# Mutating a nanobody against a Rieske domain-containing protein

The target is a Rieske domain-containing protein from Actinomycetaceae.

Target sequence: MSLQKVCQQNEIEPGEAKAVALADASGKNVRLAIIRDQAGDWFAVEELCPHGEVSLTEGEIGDCEVECWAHSAVFNLATGEATLPSPRPLITYPLTLDGDDVLVDVDAA

Starting nanobody, numbered sequentially along the chain: QLQLVESGGGLVQAGGSMRLSCAASRNVDLLKMGWHRQAPGKQRELVAKIVGRTIYYADSVKGRFTISRDNTKNTVYLQMNSLKVEDTAVYYCAARDLLGTEEYWGQGTQVTVSS

Modelled complex:
């Protein structure tokens, strides 16, 4: 499907995250967290923690991980693997860096 | 412990194509993996990186090189098209665990682009 710009690289520092919303191919709104881990790597994941529906942009960001502050579920940003109490893995999306632009494909989850 | 073995290098004429492979001894989707290169007398530089579903390319190779991953073969590839003499270098596969700090390197494979 198509890549959509979500931000520029200078908008997010390592250890920070930003919430964005994109329309998928059917016009449905998809809420994303764009996360830059402590090592500086970029990830696109669903915004809301599967367990508590708290924004992951408010979570504790490590190397390739984010921890939801509400009930301490930890998610691997590369694989989506989750610890309890999350009832399921985190949804991840393809992300491409193109010059200064950060692009995500929300239809390839 | 992680072992990385590069293959696919050799001699190619400018404008040509070549594919490098990096076979890993562990599951490659649990690794931050990349290709680096070092030309004679120059510093080693990152060429391409794949982490989860995120891909990065250096500006010097963007549009010409493609990194990909085959989890069933525990292998990462670098497809190099429209090769230039400036692409001549030893190419190294590098990896780090997603949650670790240890870096692992292959032995390198020579790519030589002749005019």
């Amino acid at each position: 499907m198509s890549l959509q710009k979500v931000c520029q690289q200078n908008e997010i520092e390592p250890g920070e995250a930003k919430a964005v919303a994109l329309a998928d191919a059917s016009g449905k709104n998809v809420r994303l967290a764009i996360i830059r881990d402590q090592a500086g790597d970029w990830f696109a994941v669903e915004e809301l923690c599967p367990h508590g529906e708290v924004s992951l942009t408010e979570g504790e960001i490590g190397d390739c991980e984010v921890e939801c502050w509400a009930h301490s579920a930890v998610f691997n940003l590369a694989t989506g693997e989750a610890t309890l109490p999350s009832p399921r893995p985190l949804i991840t999306y393809p992300l491409t860096l193109d010059g200064d632009d950060v692009l995500v494909d929300v239809d390839a989850a | 412990q992680l072992q990385l073995v590069e293959s696919g290098g050799g001699l190619v004429q400018a404008g040509g194509s070549m594919r490098l492979s990096c076979a890993a001894s562990r599951n490659v989707d649990l690794l931050k993996m990349g290709w680096h290169r070092q030309a004679p007398g120059k510093q080693r530089e990152l060429v391409a990186k794949i982490v989860g579903r995120t891909i990065y390319y250096a500006d010097s190779v963007k549009g010409r090189f493609t990194i990909s991953r085959d989890n069933t073969k525990n292998t990462v590839y670098l497809q190099m098209n429209s090769l230039k003499v400036e692409d001549t270098a030893v190419y190294y596969c590098a990896a780090r665990d997603l949650l670790g700090t240890e870096e692992y390197w292959g032995q390198g494979t020579q790519v030589t682009v002749s005019s």

Every structure and binding outcome here comes from computation rather than experiment.

## The CDR2 strand and neighbouring loops

Q: Are V to K at position 51 and I to L at position 55, both in CDR2, likely to make the binder stickier toward the target?

A: No, likely far less sticky. In the starting design, V51 rests against target F43, and I55 forms a backbone hydrogen bond with target L95. The mutant has no reliable bound structure. Charged lysine probably suits the aromatic F43 poorly, though the mutations are not tested separately.

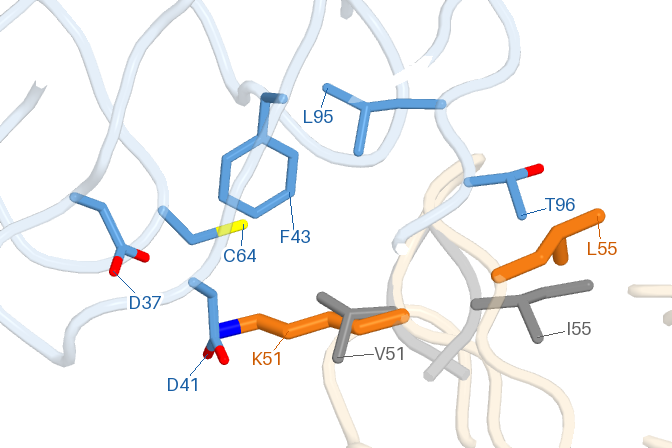
V to K at position 51 and I to L at position 55 near target F43 and L95, with old side chains gray, new ones orange and target residues blue. These views use one predicted model apiece and draw its polar contacts as dashes; only those that persist from model to model count as bonds in the text.

Q: Does G to R at position 52 damage the predicted interface?

A: Yes, binding likely suffers. This CDR2 glycine only grazes target A78, whereas arginine lies against target A78 and T79. The added contact does not explain the decline; the loop may need glycine's small size or backbone freedom.

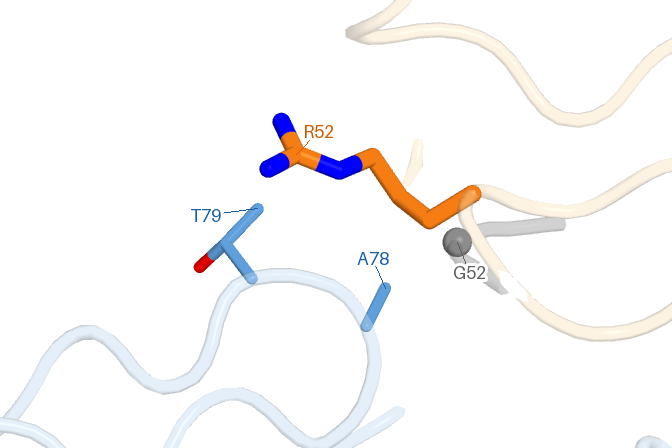
G to R at position 52, beside target A78 and T79.

Q: Is it correct to expect R to Y at position 53, in CDR2, to outperform the working design?

A: No, it is predicted to underperform badly. R53 hydrogen-bonds to the backbone of target T92 and A108, lies along target T92, Y93, P94 and A109, and pairs its backbone with target L95. With tyrosine, the binder cannot be placed reliably. A rigid ring probably cannot reproduce arginine's flexible reach and hydrogen bonds.

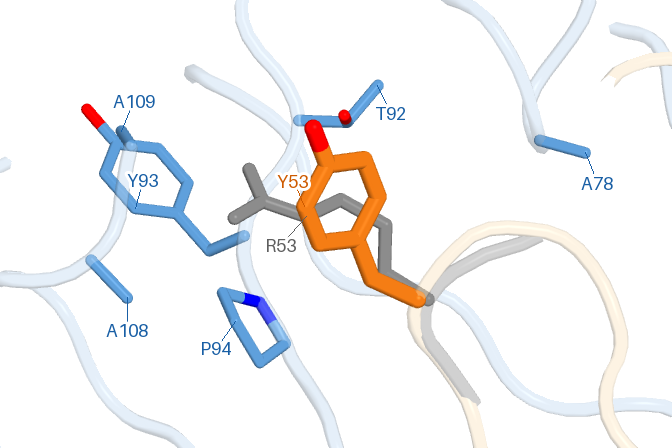
R to Y at position 53, among target T92, Y93, P94 and A108.

Q: Are G to K at position 52 and L to I at position 98, in CDR3, likely to make the binder stickier?

A: No, likely less sticky. K52 settles against target A78, while I98 keeps leucine's contact with target C64 but loses A78. Elsewhere, binder R53 gains a hydrogen bond to target T92 and binder Y57 pairs backbones with target L97, but framework K62 loses its salt bridge to target D98. Either mutation could be responsible.

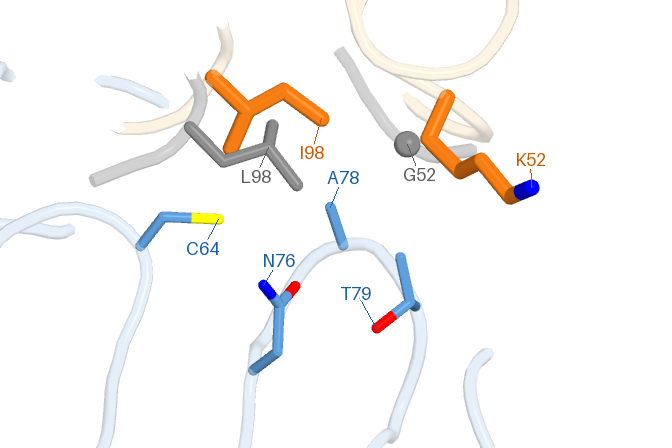
G to K at position 52 and L to I at position 98, near target C64, A78 and T79.

Q: Would K to N at position 32, in CDR1, with T to I at position 54, in CDR2, damage the modelled interface?

A: Yes, binding likely suffers greatly. K32 forms salt bridges with target D37 and D41, while T54 touches target W42 and hydrogen-bonds to its backbone. Asparagine lacks the charge and isoleucine the hydroxyl, so either loss might explain why no dependable complex emerges.

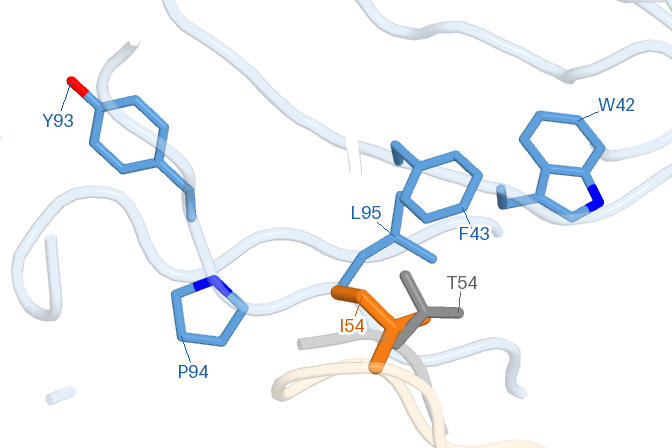
T to I at position 54, overlaid on the earlier design's pose near target W42 and L95.

Q: Is the design with G to M at position 52 and T to A at position 54 expected to outperform the working design?

A: No, it is predicted to fall far short, with no clear binding arrangement. Methionine adds bulk where glycine skims target A78, and alanine removes the hydroxyl that bonds to target W42. Both are plausible costs.

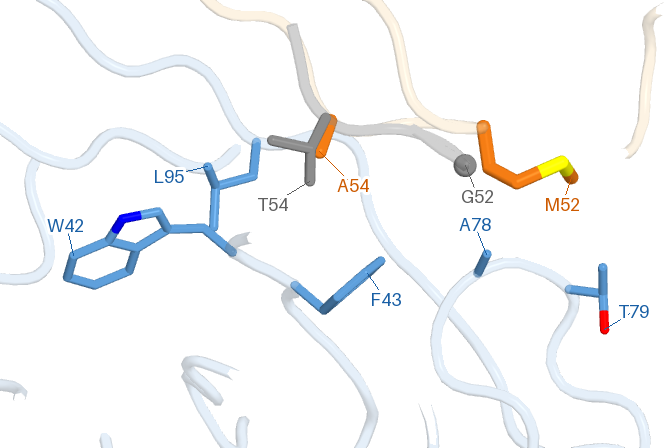
G to M at position 52 and T to A at position 54, near target W42, F43 and A78.

Q: Are R to L at position 53 and T to W at position 54 likely to make the binder stickier?

A: No, likely much less sticky, and its placement is uncertain. Leucine cannot make arginine's side-chain hydrogen bonds to target T92 and A108, and tryptophan may be too large for threonine's place beside target W42. Greasier side chains seem a poor exchange for these polar contacts.

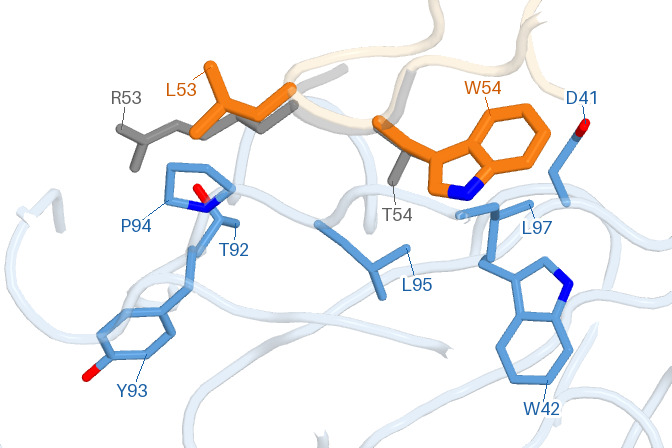
R to L at position 53 and T to W at position 54, overlaid on the earlier design's pose near target W42, Y93 and P94.

Q: Does R to Y at position 53, together with L to S at position 99, harm the predicted interface?

A: Yes, binding likely suffers severely, leaving no trustworthy bound model. L99 in CDR3 covers target C64 and E65, and serine offers less surface for that. The tyrosine mutation already causes a large drop alone, so serine's share is unknown.

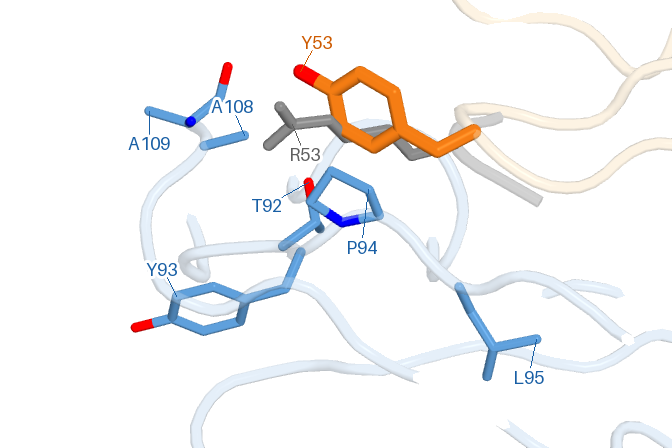
R to Y at position 53, with target T92, Y93, P94 and L95.

## Across the three CDRs

Q: Is it correct to expect D to E at position 29, in CDR1, with T to S at position 54 to outperform the working design?

A: Yes, it is predicted to bind better, and both mutations enter the working design. Position 29 only brushes target T79 with either acid. S54 keeps the hydrogen bond to the backbone of target W42, but now leans on target L95 instead of W42. Dropping a methyl while keeping the hydroxyl may ease the fit, although E29 could also contribute.

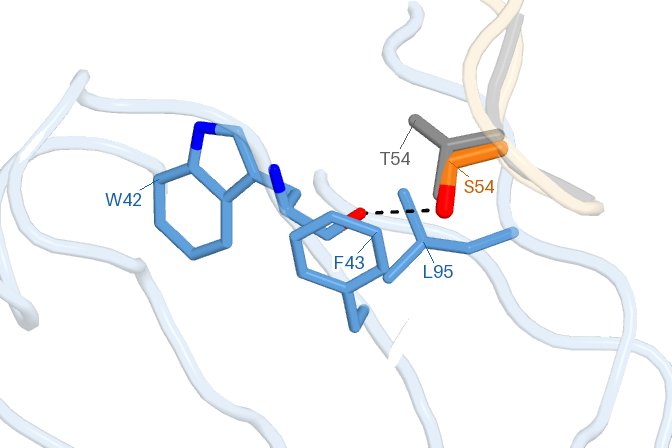
T to S at position 54, beside target W42, F43 and L95.

Q: Is G to V at position 100, in CDR3, likely to make the binder stickier?

A: No, likely less sticky. Glycine makes a glancing contact with target D63. Valine finds no lasting partner, and neighbouring binder L99 loses its contact with target C64. A branched residue may restrict the loop and shift that leucine.

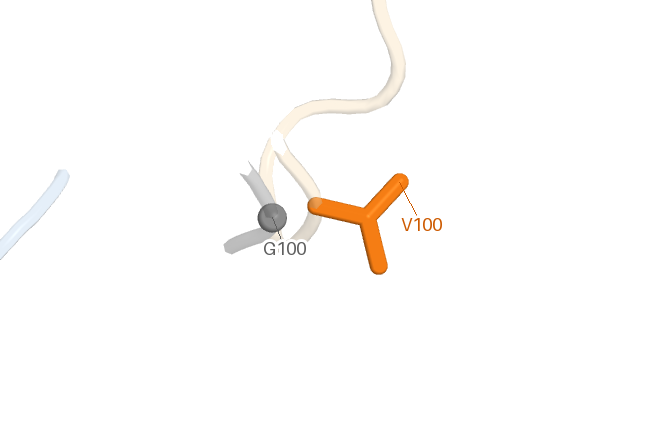
G to V at position 100, with no target residue near enough to draw.

Q: Would K to R at position 32 damage the modelled interface?

A: No, it likely benefits binding, and R32 joins the working design. At this stage lysine forms salt bridges with target D37, D41 and D63 and presses against D41. Arginine keeps only the bridges to D37 and D41, so the contacts alone do not explain the gain. Its broad, flat charged group may meet those two carboxylates with better geometry.

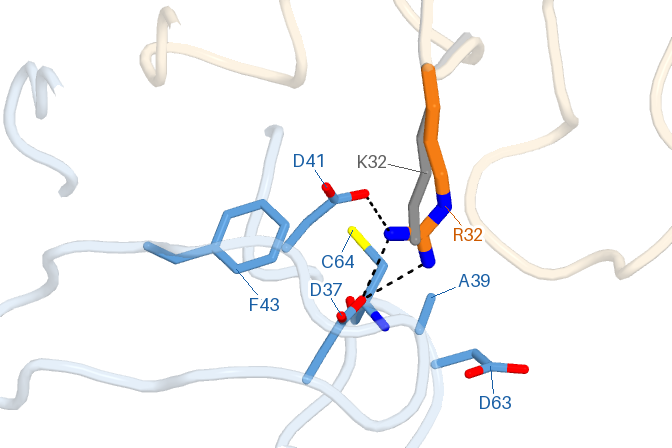
K to R at position 32, near target D37, D41 and D63.

## The target's strand edge and the patch around C64

Q: Is the design with R to I at position 53 and I to N at position 55 expected to outperform the working design?

A: No, it is predicted to underperform by a wide margin. I53 still touches target Y93 and P94 but loses the hydrogen bonds to T92, A108 and L95. I55 by now pairs backbones with target L95 and L97, whereas N55 has only a backbone bond to target T96. Binder S54 switches its hydrogen bond from target W42 to L95, while binder Y56 bonds to W42 and rests on L95. This suggests that CDR2 slips out of alignment.

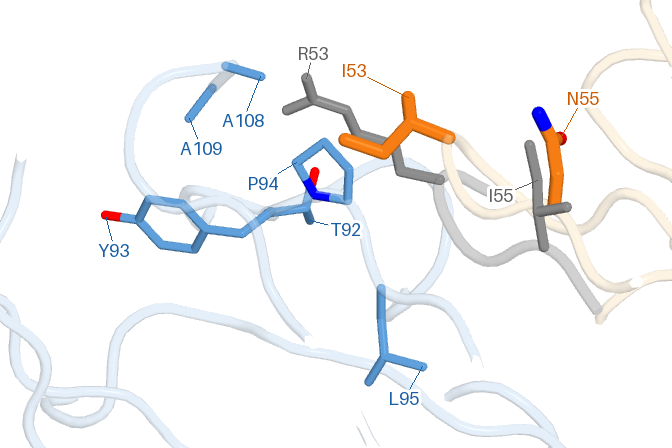
R to I at position 53 and I to N at position 55, near target Y93, P94 and L95.

Q: Are G to R at position 52 and R to Y at position 53 likely to make the binder stickier together?

A: No, likely far less sticky, with no convincing complex. Each mutation alone lowers the starting design's predicted binding. An arginine at position 52, near target A78, apparently cannot stand in for the one reaching target T92 and A108.

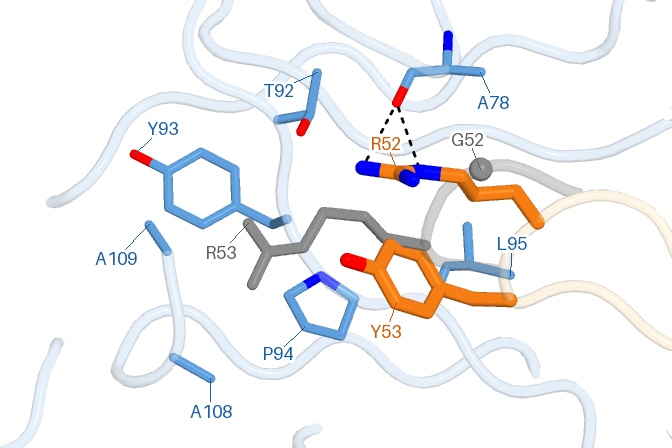
G to R at position 52 and R to Y at position 53, near target A78, T92 and A108.

Q: Do L to H at position 99 and T to L at position 101, both in CDR3, damage the predicted interface?

A: No, binding likely holds about level, and neither is carried forward. Histidine preserves leucine's contacts with target C64 and E65 and adds a hydrogen bond to the backbone of target D63. Position 101 has no stable target contact either way. The new bond may merely repay the cost of taking histidine out of water.

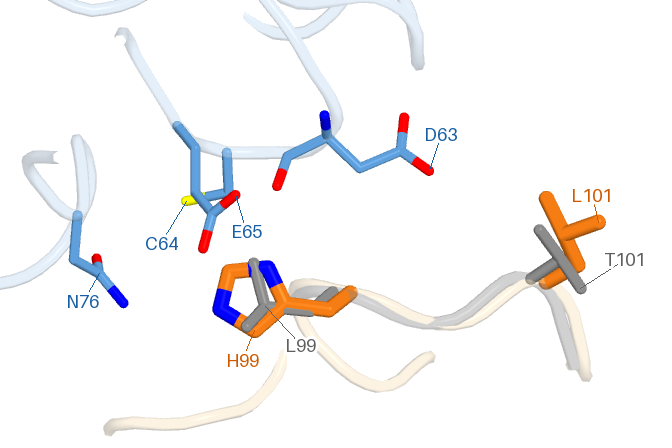
L to H at position 99 and T to L at position 101, with target D63, C64 and E65.

Q: Is it correct to expect V to M at position 51 with S to T at position 54 to outperform the working design?

A: No, its predicted binding is far weaker. Methionine retains valine's contact with target F43 and extends to D41. Threonine keeps the hydrogen bond to target W42 but shifts its packing from L95 back to W42. Two larger side chains may crowd this target strand, though neither can be blamed alone.

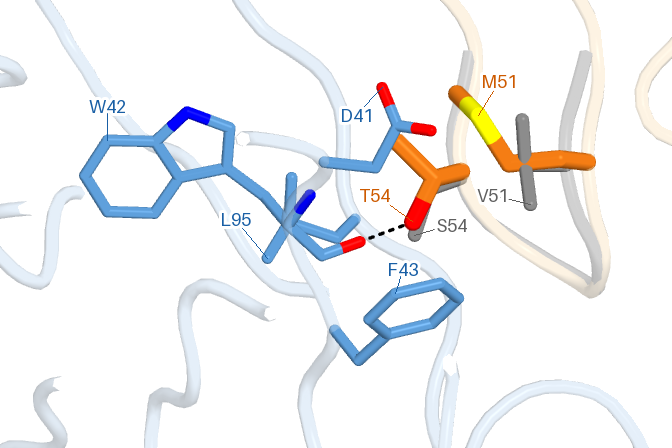
V to M at position 51 and S to T at position 54, beside target D41, W42 and F43.

Q: Is R to Y at position 53 likely to make the binder stickier now that it carries E29, R32 and S54?

A: No, likely less sticky. Y53 keeps the backbone pairing with target L95 but loses arginine's hydrogen bonds to T92 and A108 and its packing along T92 to P94. The drop is smaller than in the starting design, perhaps because the remaining interface now holds the binder in place.

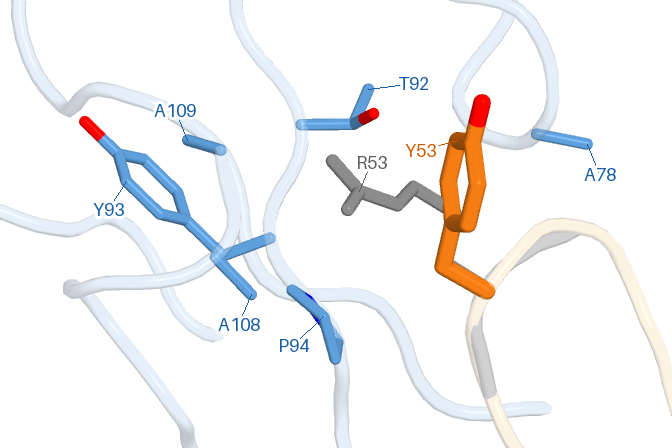
R to Y at position 53, near target T92, P94, A108 and A109.

Q: Does I to V at position 55 damage the modelled interface?

A: No, binding likely stays about the same, and the working design keeps isoleucine. Valine preserves the backbone pairing with target L95 and L97 and also touches T96. Both residues are beta-branched and suit a strand, which probably makes them interchangeable where the backbone does the bonding.

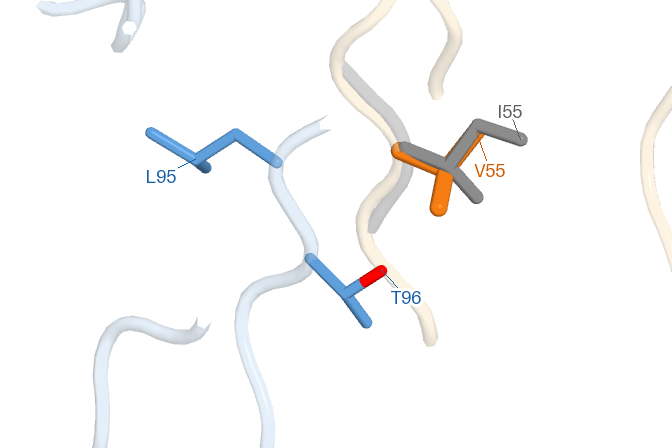
I to V at position 55, beside target L95 and T96.

Q: Is the design with R to K at position 53 and Y to L at position 56, both in CDR2, expected to outperform the working design?

A: No, predicted performance is on par, and the working design stands. Lysine loses the bond to target A108 but hydrogen-bonds to both the backbone and side chain of T92, lies along Y93 and P94, and still pairs with L95. L56 rests on target L97 as tyrosine does, while binder I55 trades its backbone bond with L97 for one with T96. A long, positive hydrogen-bond donor seems to be what position 53 needs.

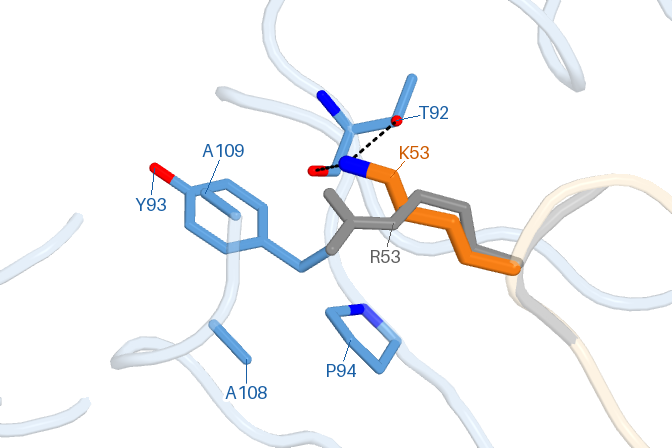
R to K at position 53, among target T92, Y93, P94 and A108.

## The whole interface

The best design carries D to E at position 29, K to R at position 32 and T to S at position 54. It is predicted to bind far better than the start, with a confidently modelled interface.

Final sequence: QLQLVESGGGLVQAGGSMRLSCAASRNVELLRMGWHRQAPGKQRELVAKIVGRSIYYADSVKGRFTISRDNTKNTVYLQMNSLKVEDTAVYYCAARDLLGTEEYWGQGTQVTVSS

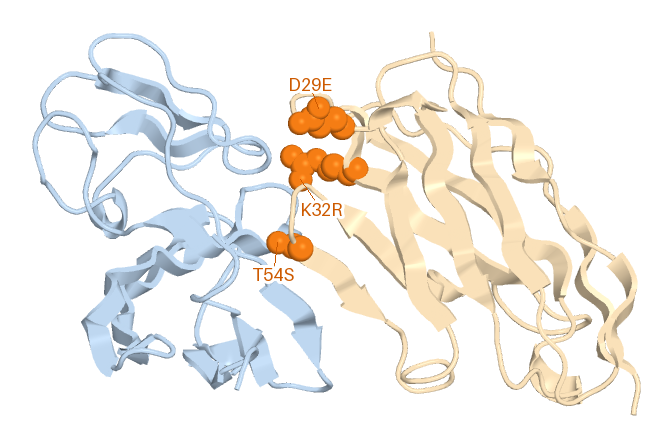
The final complex, with the target pale blue, the binder pale orange and the mutated side chains as orange spheres.

The predictions favor a CDR2 whose backbone pairs with target L95 and L97, with isoleucine or valine at position 55. Position 53 does best long and positive, reaching target T92: arginine serves, as does lysine alongside L56. Small side chains suit the neighbouring positions, namely valine at 51 against target F43, glycine at 52, and serine at 54 bonding to target W42, although serine's gain appears only together with E29.

Around this strand, the favored design meets target acids with positive charges: R32 with D37 and D41, K49 with D41, and K62 with D98. Binder Y56 covers target L97, and binder L98 and L99 cover the patch around target C64, where histidine also appears tolerated at 99.

The predictions argue against aromatic or aliphatic residues at 53, long side chains at 52 and valine at 100. Designs that enlarge position 51, remove the charge at 32, drop the hydroxyl at 54 or put asparagine at 55 also fare poorly, though that evidence comes only from paired mutations.